Mutating a minibinder against a response regulator from Pseudomonadota

The target is a response regulator from Pseudomonadota, or possibly one domain of it: MSESESKPLEVWVAEDSPFYRLVVEEAIEEIAKVTYLSISLTVFERFGDIRAAFNQAERGLRPLPSAVLSDLHFPDNAHDDLQDILVFYSRYVHAVPVSYMSCNLESLELAESLAEHRSDAIQPARFLRKDTAETMTNLVKTIHAMVFAPRTQHSSLGATLA

The starting design is a 77-residue minibinder: MSEEERRRREREREEILRQFRVKMIDVVESGEYGALRRILYMVMLRAAERDPELREPLHELRDEFGRMIEERRRRRQ

The predicted pose of the binder on its target:
């Protein structure tokens, strides 16, 4: 019945909280259960770790992921400036859906205002609260959308014209 | 296991329990108990499987969560 490729679906998450790592793992399990697909999850505890992973991908040492979900805050040093985080991920939004999460509403609102629309982005970025009753549902919806929602209409036209 | 690693694991357990309590309260306040409750219970089970020291504290939190939901339903009637 299915003619789809068996390409691995890998999601990268930048999250330093042991609790939220468990929550993301359960969101991935829920998506896999509903879709009957296997999704590989890699969690990076530090912003520097996911930056290093992207640098490796640029060098061809590992593939890019199918989606990225990143915290806006880390207890170490690498996450002090929202602009630096957004600028870093902006290098990859043409190839990878990227979305953001935070426990702080003001940080999310600021990040959304700073993350101007990118015409070359493969999908619009989504911004999630981590500390609400809706967090579990929103994680499932967001990760599912990043992996499975259409991402080709405007990007495909742009690539064709170039 | 080093003494430093043991203390790190203890801090992680405390943070996990604190976050479960926060999410339980959020779920009760939202009034949307179905799928969210199920997911939260599944995350609790996974945590207890990974760290048996969490089993009893998580069991107590689950019972507390159930009581909070019952209290909220009665007040809404």
């Amino acid at each position: 019945m299915s003619e789809s490729e068996s390409k691995p679906l890998e999601v990268w998450v930048a999250e330093d909280s042991p609790f939220y790592r468990l929550v993301v793992e359960e969101a991935i399990e829920e998506i896999a259960k509903v879709t009957y697909l296997s999704i590989s999850l890699t969690v990076f505890e530090r912003f520097g770790d996911i930056r290093a992973a992207f640098n490796q991908a640029e060098r061809g040492l590992r593939p890019l992921p199918s989606a990225v979900l990143s915290d806006l805050h880390f207890p170490d040093n690498a996450h002090d400036d929202l602009q630096d985080i957004l600028v870093f991920y902006s290098r990859y939004v043409h190839a990878v859906p990227v979305s953001y999460m935070s426990c702080n509403l003001e940080s999310l609102e600021l990040a959304e205002s700073l993350a101007e629309h990118r015409s070359d982005a493969i999908q619009p970025a989504r911004f999630l609260r981590k500390d609400t009753a809706e967090t579990m549902t929103n994680l499932v919806k967001t990760i599912h959308a990043m992996v499975f929602a259409p991402r080709t209409q405007h990007s495909s036209l742009g690539a064709t014209l170039a | 296991m080093s003494e430093e690693e043991r203390r790190r694991r203890e801090r992680e357990r405390e943070e996990i329990l604190r976050q479960f309590r926060v999410k339980m309260i959020d779920v009760v306040e939202s009034g949307e108990y179905g799928a969210l409750r199920r997911i939260l219970y599944m995350v609790m089970l996974r945590a207890a499987e990974r760290d048996p020291e969490l089993r009893e504290p998580l069991h107590e939190l689950r019972d507390e969560f159930g009581r909070m939901i019952e209290e909220r339903r009665r007040r809404r009637q």

Every structure and outcome here comes from computational prediction, and nothing has been measured at the bench.

Candidate 1. Mutating the binder's leucine 40 to asparagine is predicted to be harmful. The change replaces a hydrophobic side chain in the second helix with a small polar one. Neither this candidate nor the starting design settles into a reliable position on the target, so no contact can explain the difference. The starting design is the running best.

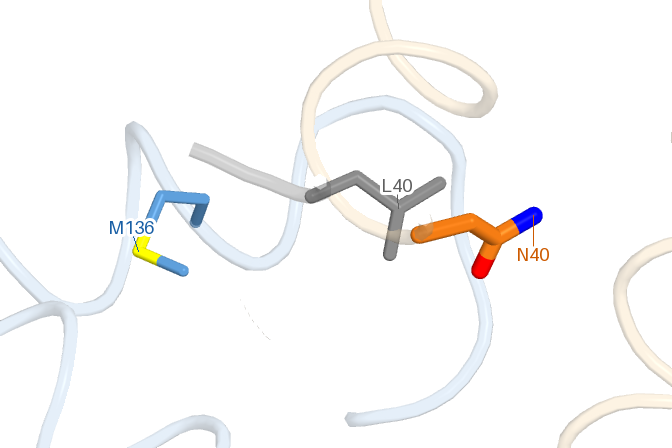
The binder's leucine 40 to asparagine mutation near target Met136, with the old side chain in gray, the new one in orange and the target in blue. Here and below, any dashes link polar atoms that lie close in one sampled model; some don't hold up in repeat predictions, and the text doesn't count them.

Candidate 2. Three binder mutations come together, valine 27 to phenylalanine, arginine 46 to threonine and arginine 50 to leucine, and the set is predicted to be harmful. The first helix gains an aromatic ring and the second loses two positive charges. The docking remains uncertain, and the three effects cannot be separated. None is kept.

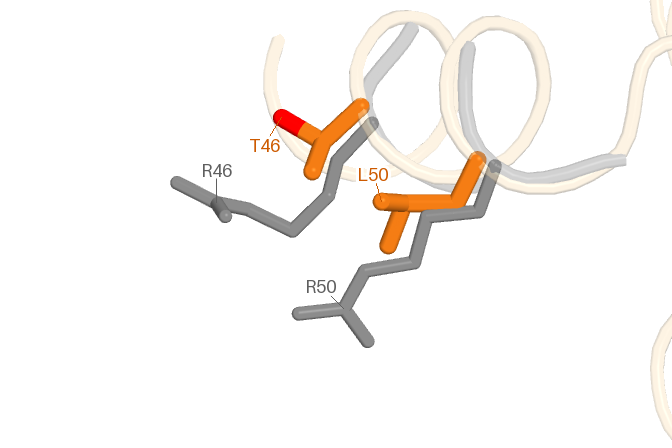
Arginine 46 to threonine and arginine 50 to leucine, with the old binder overlaid on the new pose and no target residue near enough to draw.

Candidate 3. On its own, arginine 46 to asparagine is predicted to be harmful. A long, charged side chain on the binder's second helix becomes short and neutral. With no trustworthy arrangement of the two proteins before or after, we cannot point to a lost interaction, and the starting design stays.

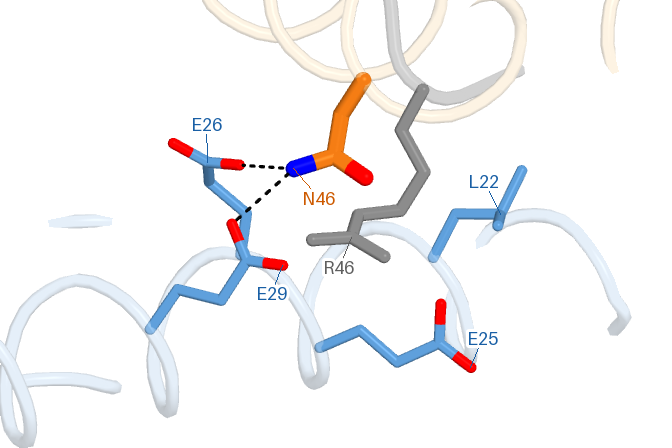
Arginine 46 to asparagine, shown with target Leu22, Glu25, Glu26 and Glu29.

Candidate 4. Changing arginine 8 to histidine, phenylalanine 20 to glutamate and aspartate 26 to glutamine is predicted to be harmful. All three lie in the binder's first helix. Trading an aromatic ring for a charge is the most drastic step chemically, but the placement is still unresolved and no single mutation can be blamed. The running best is unchanged.

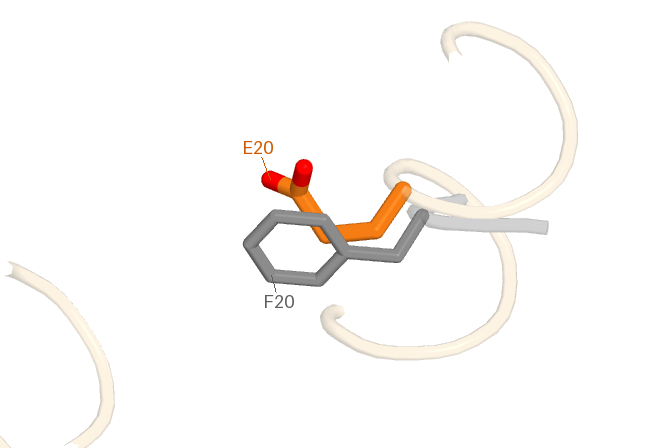
Phenylalanine 20 to glutamate, with the old binder overlaid on the new pose and no target residue within drawing range.

Candidate 5. Isoleucine 39 to phenylalanine is predicted to be very helpful. Where the starting design has no dependable placement, this candidate docks with Phe39, on the binder's second helix, against target Val23, Thr135 and Met136. These residues bring two distant stretches of the target's sequence together in a largely nonpolar patch. A broad, flat ring can plausibly cover that patch better than isoleucine and so anchor the binder. This candidate becomes the running best.

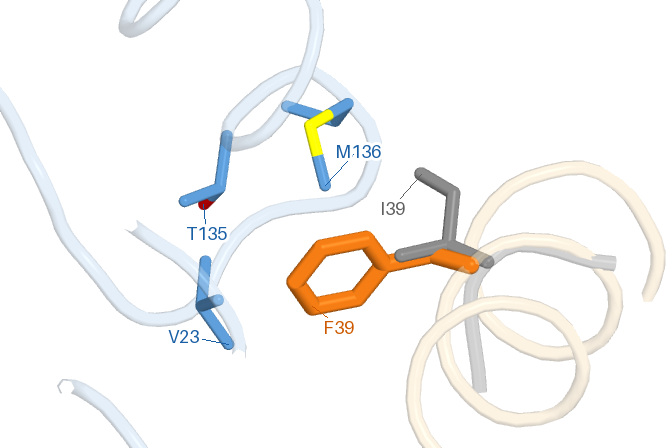
Isoleucine 39 to phenylalanine beside target Val23, Thr135 and Met136, with the old binder overlaid on the new pose.

Candidate 6. Glutamate 12 to leucine, in the binder's first helix, is predicted to be very harmful. Glu12 rests against target Pro18 and forms a salt bridge with target Arg21, although it also lies near the like charge of target Glu45. Leucine makes no lasting contact. Elsewhere, binder Lys23, Leu36 and Leu40 gain packing, while binder Arg46 loses its packing against target Glu25. The glutamate's contacts apparently outweigh any repulsion, and it stays.

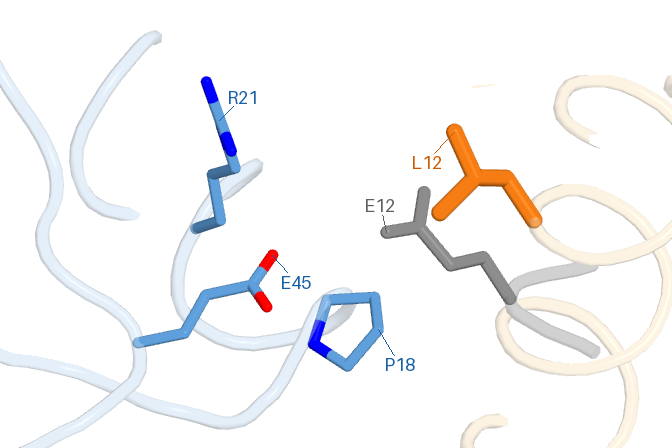
Glutamate 12 to leucine, with target Pro18, Arg21 and Glu45.

Candidate 7. Replacing the binder's glutamine 19 with phenylalanine is predicted to be very harmful. From the first helix, the glutamine touches target Phe19, and the new ring touches both that residue and target Tyr20. This looks attractive locally, but binder Arg46 stops packing against target Leu22 and Glu25 and comes near the positive charge of target Lys33. The extra bulk may shift the whole binder, at a cost that a new salt bridge between binder Arg50 and target Glu29 does not repay. The mutation is dropped.

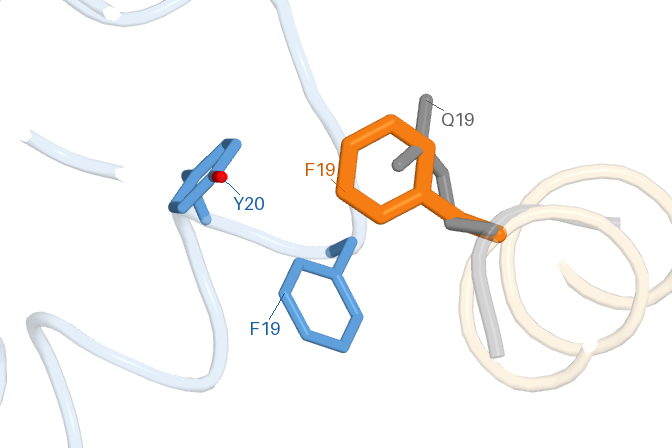
Glutamine 19 to phenylalanine on the binder, next to the target's Phe19 and Tyr20.

Candidate 8. Arginine 50 to isoleucine is predicted to be very harmful. In the running best, Arg50 reaches from the binder's second helix to form a salt bridge with target Glu25. With isoleucine, the binder no longer docks convincingly. A hydrocarbon side chain offers a carboxylate neither charge nor hydrogen bonds, which suggests that this position needs a polar partner for Glu25. The arginine remains.

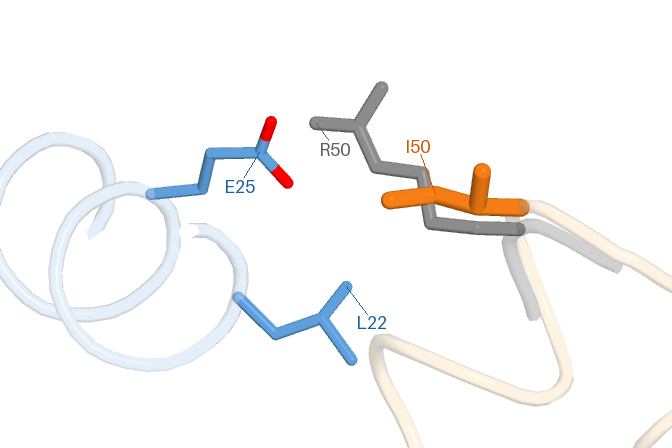
Arginine 50 to isoleucine, near target Leu22 and Glu25.

Candidate 9. The mutation of leucine 40 to isoleucine is predicted to be very harmful. Binder Leu40 only grazes target Phe19, and isoleucine holds no consistent contact. Binder Leu36, Phe39 and Arg46 pick up interactions, but in the first helix Glu12 loses target Pro18 and Arg21, and Ile16 loses target Leu22. Isoleucine branches closer to the backbone than leucine does, so it may alter how the helices sit. As in candidate 1, leucine is preferred and is retained.

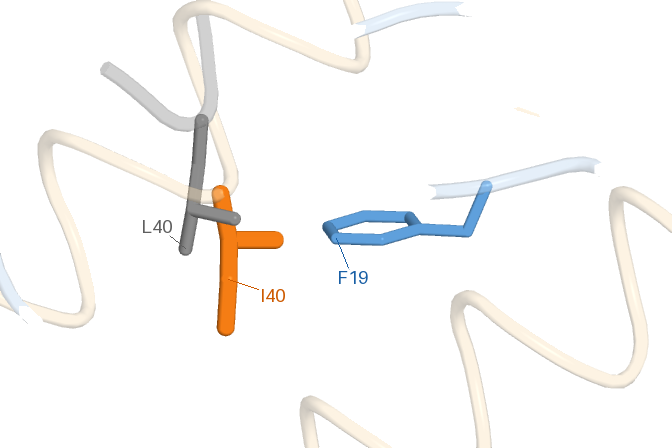
Leucine 40 to isoleucine, with target Phe19.

Candidate 10. Together, glutamate 12 to glutamine, glutamate 15 to arginine and phenylalanine 20 to aspartate are predicted to be very harmful. In the running best, both binder glutamates lean on target Pro18, Glu12 pairs with target Arg21, and binder Phe20 lies against target Phe19. The candidate has no reliable binding position. Removing a salt bridge and putting a charge beside an aromatic ring could each contribute, but neither is tested alone here. All three mutations are discarded.

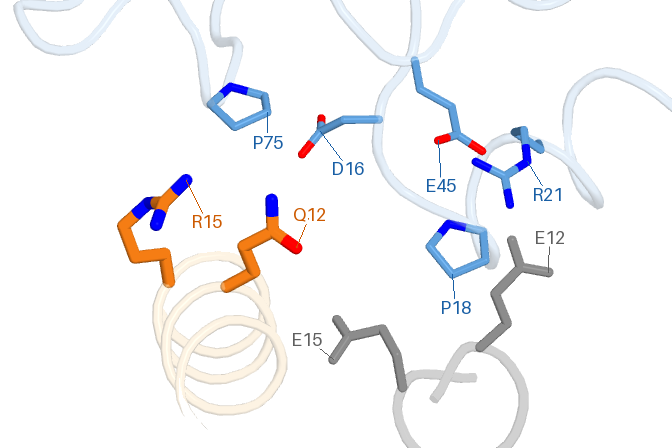
Glutamate 12 to glutamine and glutamate 15 to arginine, overlaid on the earlier design's pose, with target Asp16, Pro18, Arg21, Glu45 and Pro75.

Candidate 11. The combination of glutamine 19 to isoleucine, arginine 46 to glutamine and alanine 47 to asparagine is predicted to be very harmful. Beforehand, binder Gln19 touches target Phe19 and binder Ala47 brushes target Leu22. Binder Arg46 lies along target Leu22, Glu25 and Glu26, forming a salt bridge with the last. Afterward, the docking is uncertain. Losing the arginine is a plausible cause, though the other mutations may share the blame. The running best holds.

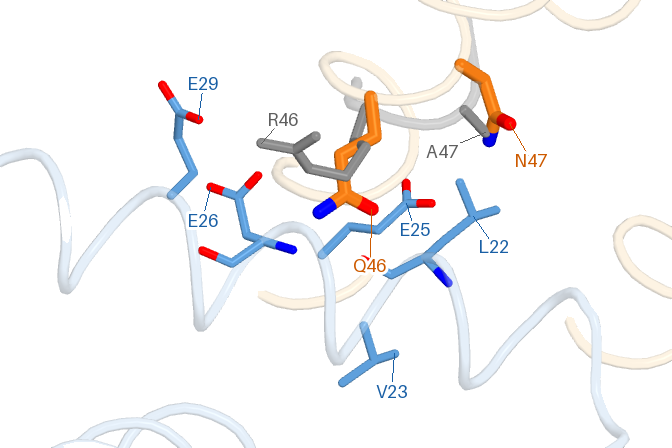
Arginine 46 to glutamine and alanine 47 to asparagine, overlaid on the earlier design's pose, with target Leu22, Val23, Glu25, Glu26 and Glu29.

Candidate 12. Phenylalanine 39 to leucine is predicted to be very harmful. The binder's ring covers target Val23, Thr135 and Met136, and without it the well-defined complex disappears. Leucine thus behaves like the original isoleucine. Since both are hydrophobic, the patch seems to call for the size or flat shape of the ring as well. Phe39 stays.

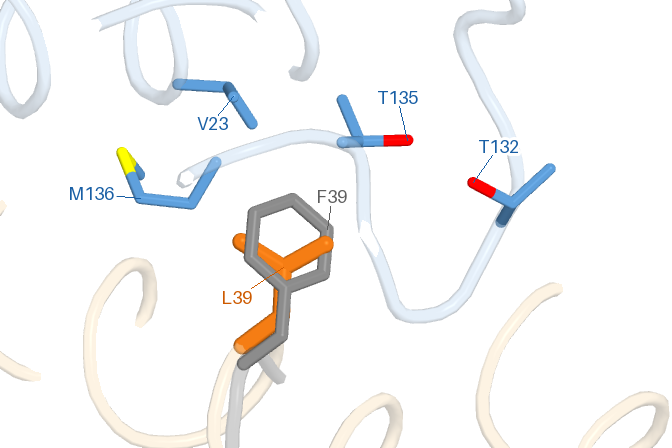
Phenylalanine 39 to leucine, with target Val23, Thr132, Thr135 and Met136.

Candidate 13. Arginine 9 to lysine is predicted to be harmful. The charge is conserved, and neither side chain, early in the binder's first helix, makes a stable contact with the target. Binder Glu12 nevertheless loses its salt bridge to target Arg21, and binder Arg46 loses its packing against target Leu22. The contacts do not reveal how the mutation causes this. It is not kept.

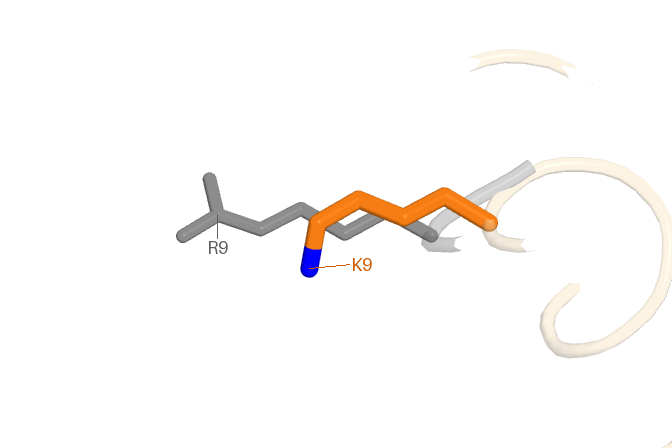
Arginine 9 to lysine, with no target residue close enough to show.

Candidate 14. Isoleucine 16 to leucine, leucine 36 to glutamine and methionine 42 to tyrosine are jointly predicted to be very harmful. Binder position 16 keeps target Pro18 and Leu22 and adds Phe19, position 36 still touches target Ala133, and Tyr42 adds a hydrogen bond to its packing against target Glu26. Binder Gln19 and Leu40 also gain contacts. However, binder Glu12 slips off target Pro18, and binder Arg46 stops packing against target Leu22 and Glu25. As in candidate 7, local gains seem unable to offset disturbance around Arg46. The set is rejected, with no individual culprit identified.

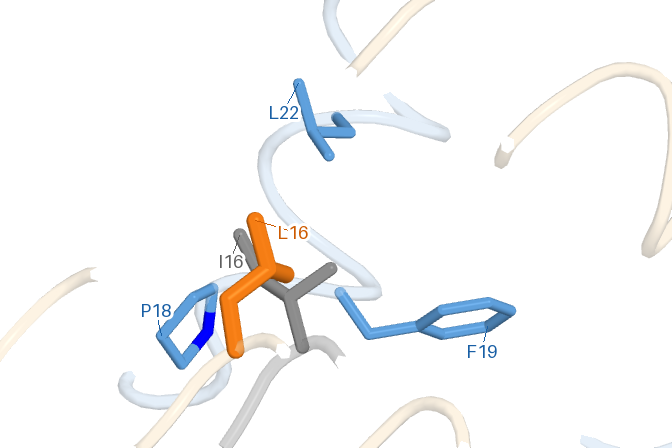
Isoleucine 16 to leucine, with target Pro18, Phe19 and Leu22.

Candidate 15. Arginine 46 to tyrosine is predicted to be very harmful. The binder's arginine does two jobs, packing against target Leu22, Glu25 and Glu26 while pairing its charged tip with Glu26. Tyrosine is large but neutral and more rigid, and the candidate finds no convincing placement. Every candidate that has replaced Arg46 has fared worse, consistent with a need for both reach and positive charge beside these glutamates. The arginine is retained.

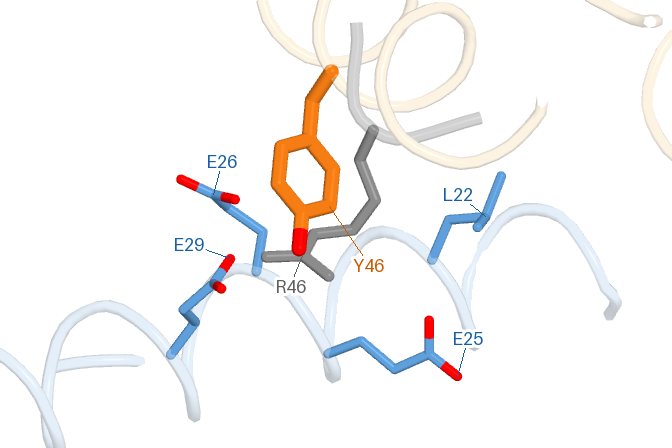
Arginine 46 to tyrosine, with target Leu22, Glu25, Glu26 and Glu29.

Candidate 16. Aspartate 26 to isoleucine is predicted to be helpful. The aspartate, in the binder's first helix, makes no persistent contact, whereas isoleucine settles against Ala133 in a target loop. Binder Phe39 also gains target Ala27 and Glu30, and binder Leu40 gains target Met136. A nonpolar side chain probably suits the alanine, and removing a negative charge may ease the approach to a loop that carries Asp131 and Glu134. This candidate becomes the running best, with both Phe39 and Ile26.

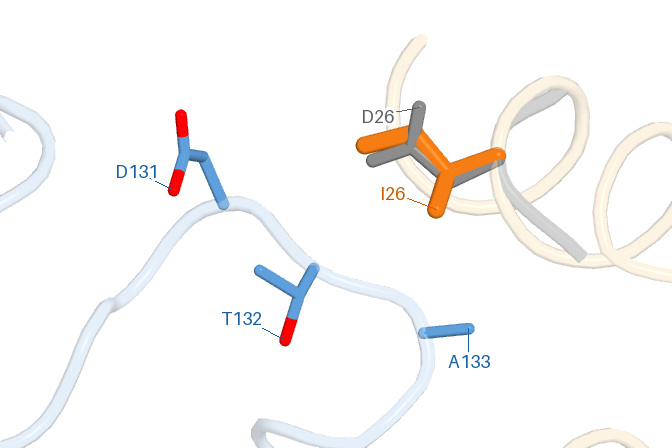
Aspartate 26 to isoleucine beside target Asp131, Thr132 and Ala133, with the old binder overlaid on the new pose.

Candidate 17. Mutating glutamine 19 to glycine is predicted to be helpful. The binder's glutamine packs against target Phe19, which glycine hardly reaches. Meanwhile binder Lys23, one helical turn away, exchanges a hydrogen bond to target Tyr20 for bonds to target Thr135 and the backbone of Thr132. Glycine usually destabilizes a helix, but here the freed space may let the lysine find better partners. That reading fits the poor results with phenylalanine and, among other mutations, isoleucine at position 19. Gly19 joins the running best.

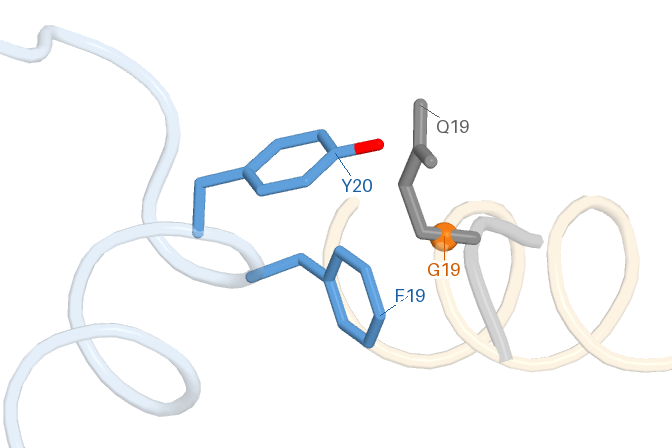
Glutamine 19 to glycine on the binder, next to the target's Phe19 and Tyr20.

Candidate 18. Methionine 44 to phenylalanine is predicted to be very harmful. Neither residue at this position in the binder's second helix has a steady contact with the target, so the contacts leave the result unexplained. A rigid ring might disturb the binder's own packing, but that is conjecture. Met44 stays.

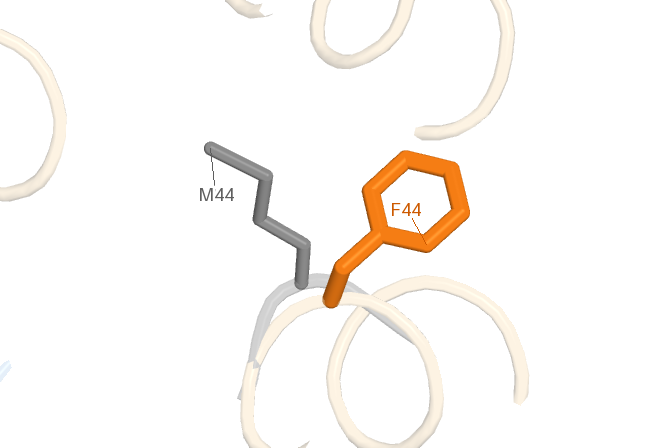
Methionine 44 to phenylalanine, with no target residue near enough to appear.

Candidate 19. Glutamate 32 to glutamine, leucine 36 to asparagine and arginine 50 to glutamine are together predicted to be helpful. Glu32, in a binder loop, sits near target Glu134, and the neutral glutamine removes that like-charge pairing without making a firm contact. Binder Asn36 touches target Ala133, as the leucine does. Binder Gln50 replaces the salt bridge to target Glu25 with a hydrogen bond, something the isoleucine of candidate 8 cannot do, and binder Arg46 gains a salt bridge to target Glu29. Relief of repulsion is a plausible contributor, but the credit belongs to the set. All three mutations are carried forward.

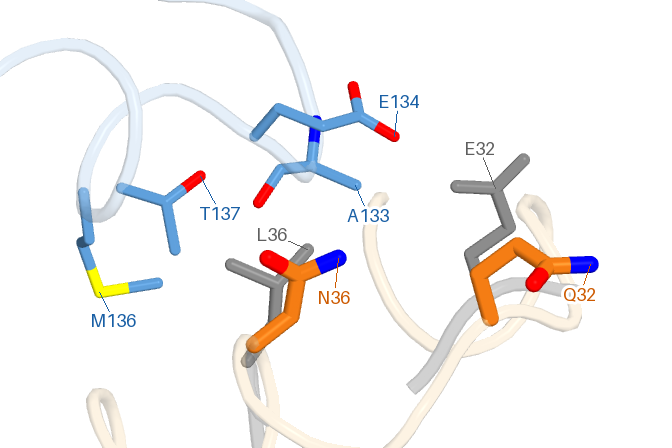
Leucine 36 to asparagine and glutamate 32 to glutamine, with target Ala133, Glu134, Met136 and Thr137.

The best design overall is candidate 19, which carries Gly19, Ile26, Gln32, Asn36, Phe39 and Gln50. It is predicted to be a large improvement on the start and has a confidently modelled interface.

Its sequence is: MSEEERRRREREREEILRGFRVKMIIVVESGQYGANRRFLYMVMLRAAEQDPELREPLHELRDEFGRMIEERRRRRQ

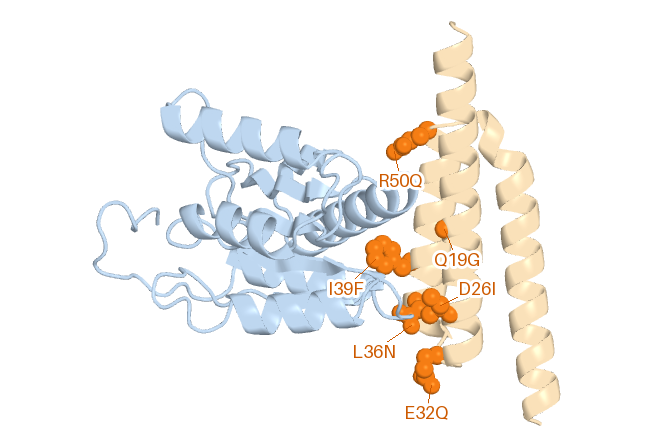
The whole final complex, with the target in pale blue, the binder in pale orange and the side chains that differ from the start as orange spheres.

The predictions favor a binder that spans the target's helical face from Pro18 to Glu29 and the neighboring stretch from Lys130 to Val140. The clearest requirement is an aromatic anchor at binder position 39, where phenylalanine ends up against target Glu26, Met136 and Val140. Binder Leu40 and Val43 add nonpolar packing on Met136. Along the target's acidic edge, the predictions favor arginine at binder position 46, pairing with Glu25, Glu26 and Glu29, and a hydrogen-bond donor at position 50 for Glu25.

On the binder's first helix, the favored arrangement has Glu12, Glu15 and Ile16 against target Pro18, Phe20 against target Phe19, and minimal bulk at position 19. Binder Lys23 supplies hydrogen bonds to target Thr135 and the backbone of Lys130 and Thr132, while a hydrophobic residue at binder position 26 covers target Asp131, Thr132 and Ala133.

The predictions argue against smaller aliphatic residues at binder position 39, replacing Arg46, hydrophobic residues at 12 or 50, a large ring at 19 or 44, and probably negative charge facing the target's loop around Ala133. They also counsel care with conservative swaps, such as those at binder positions 9 and 40, and with mutations that gain local contacts while loosening those around Glu12 and Arg46.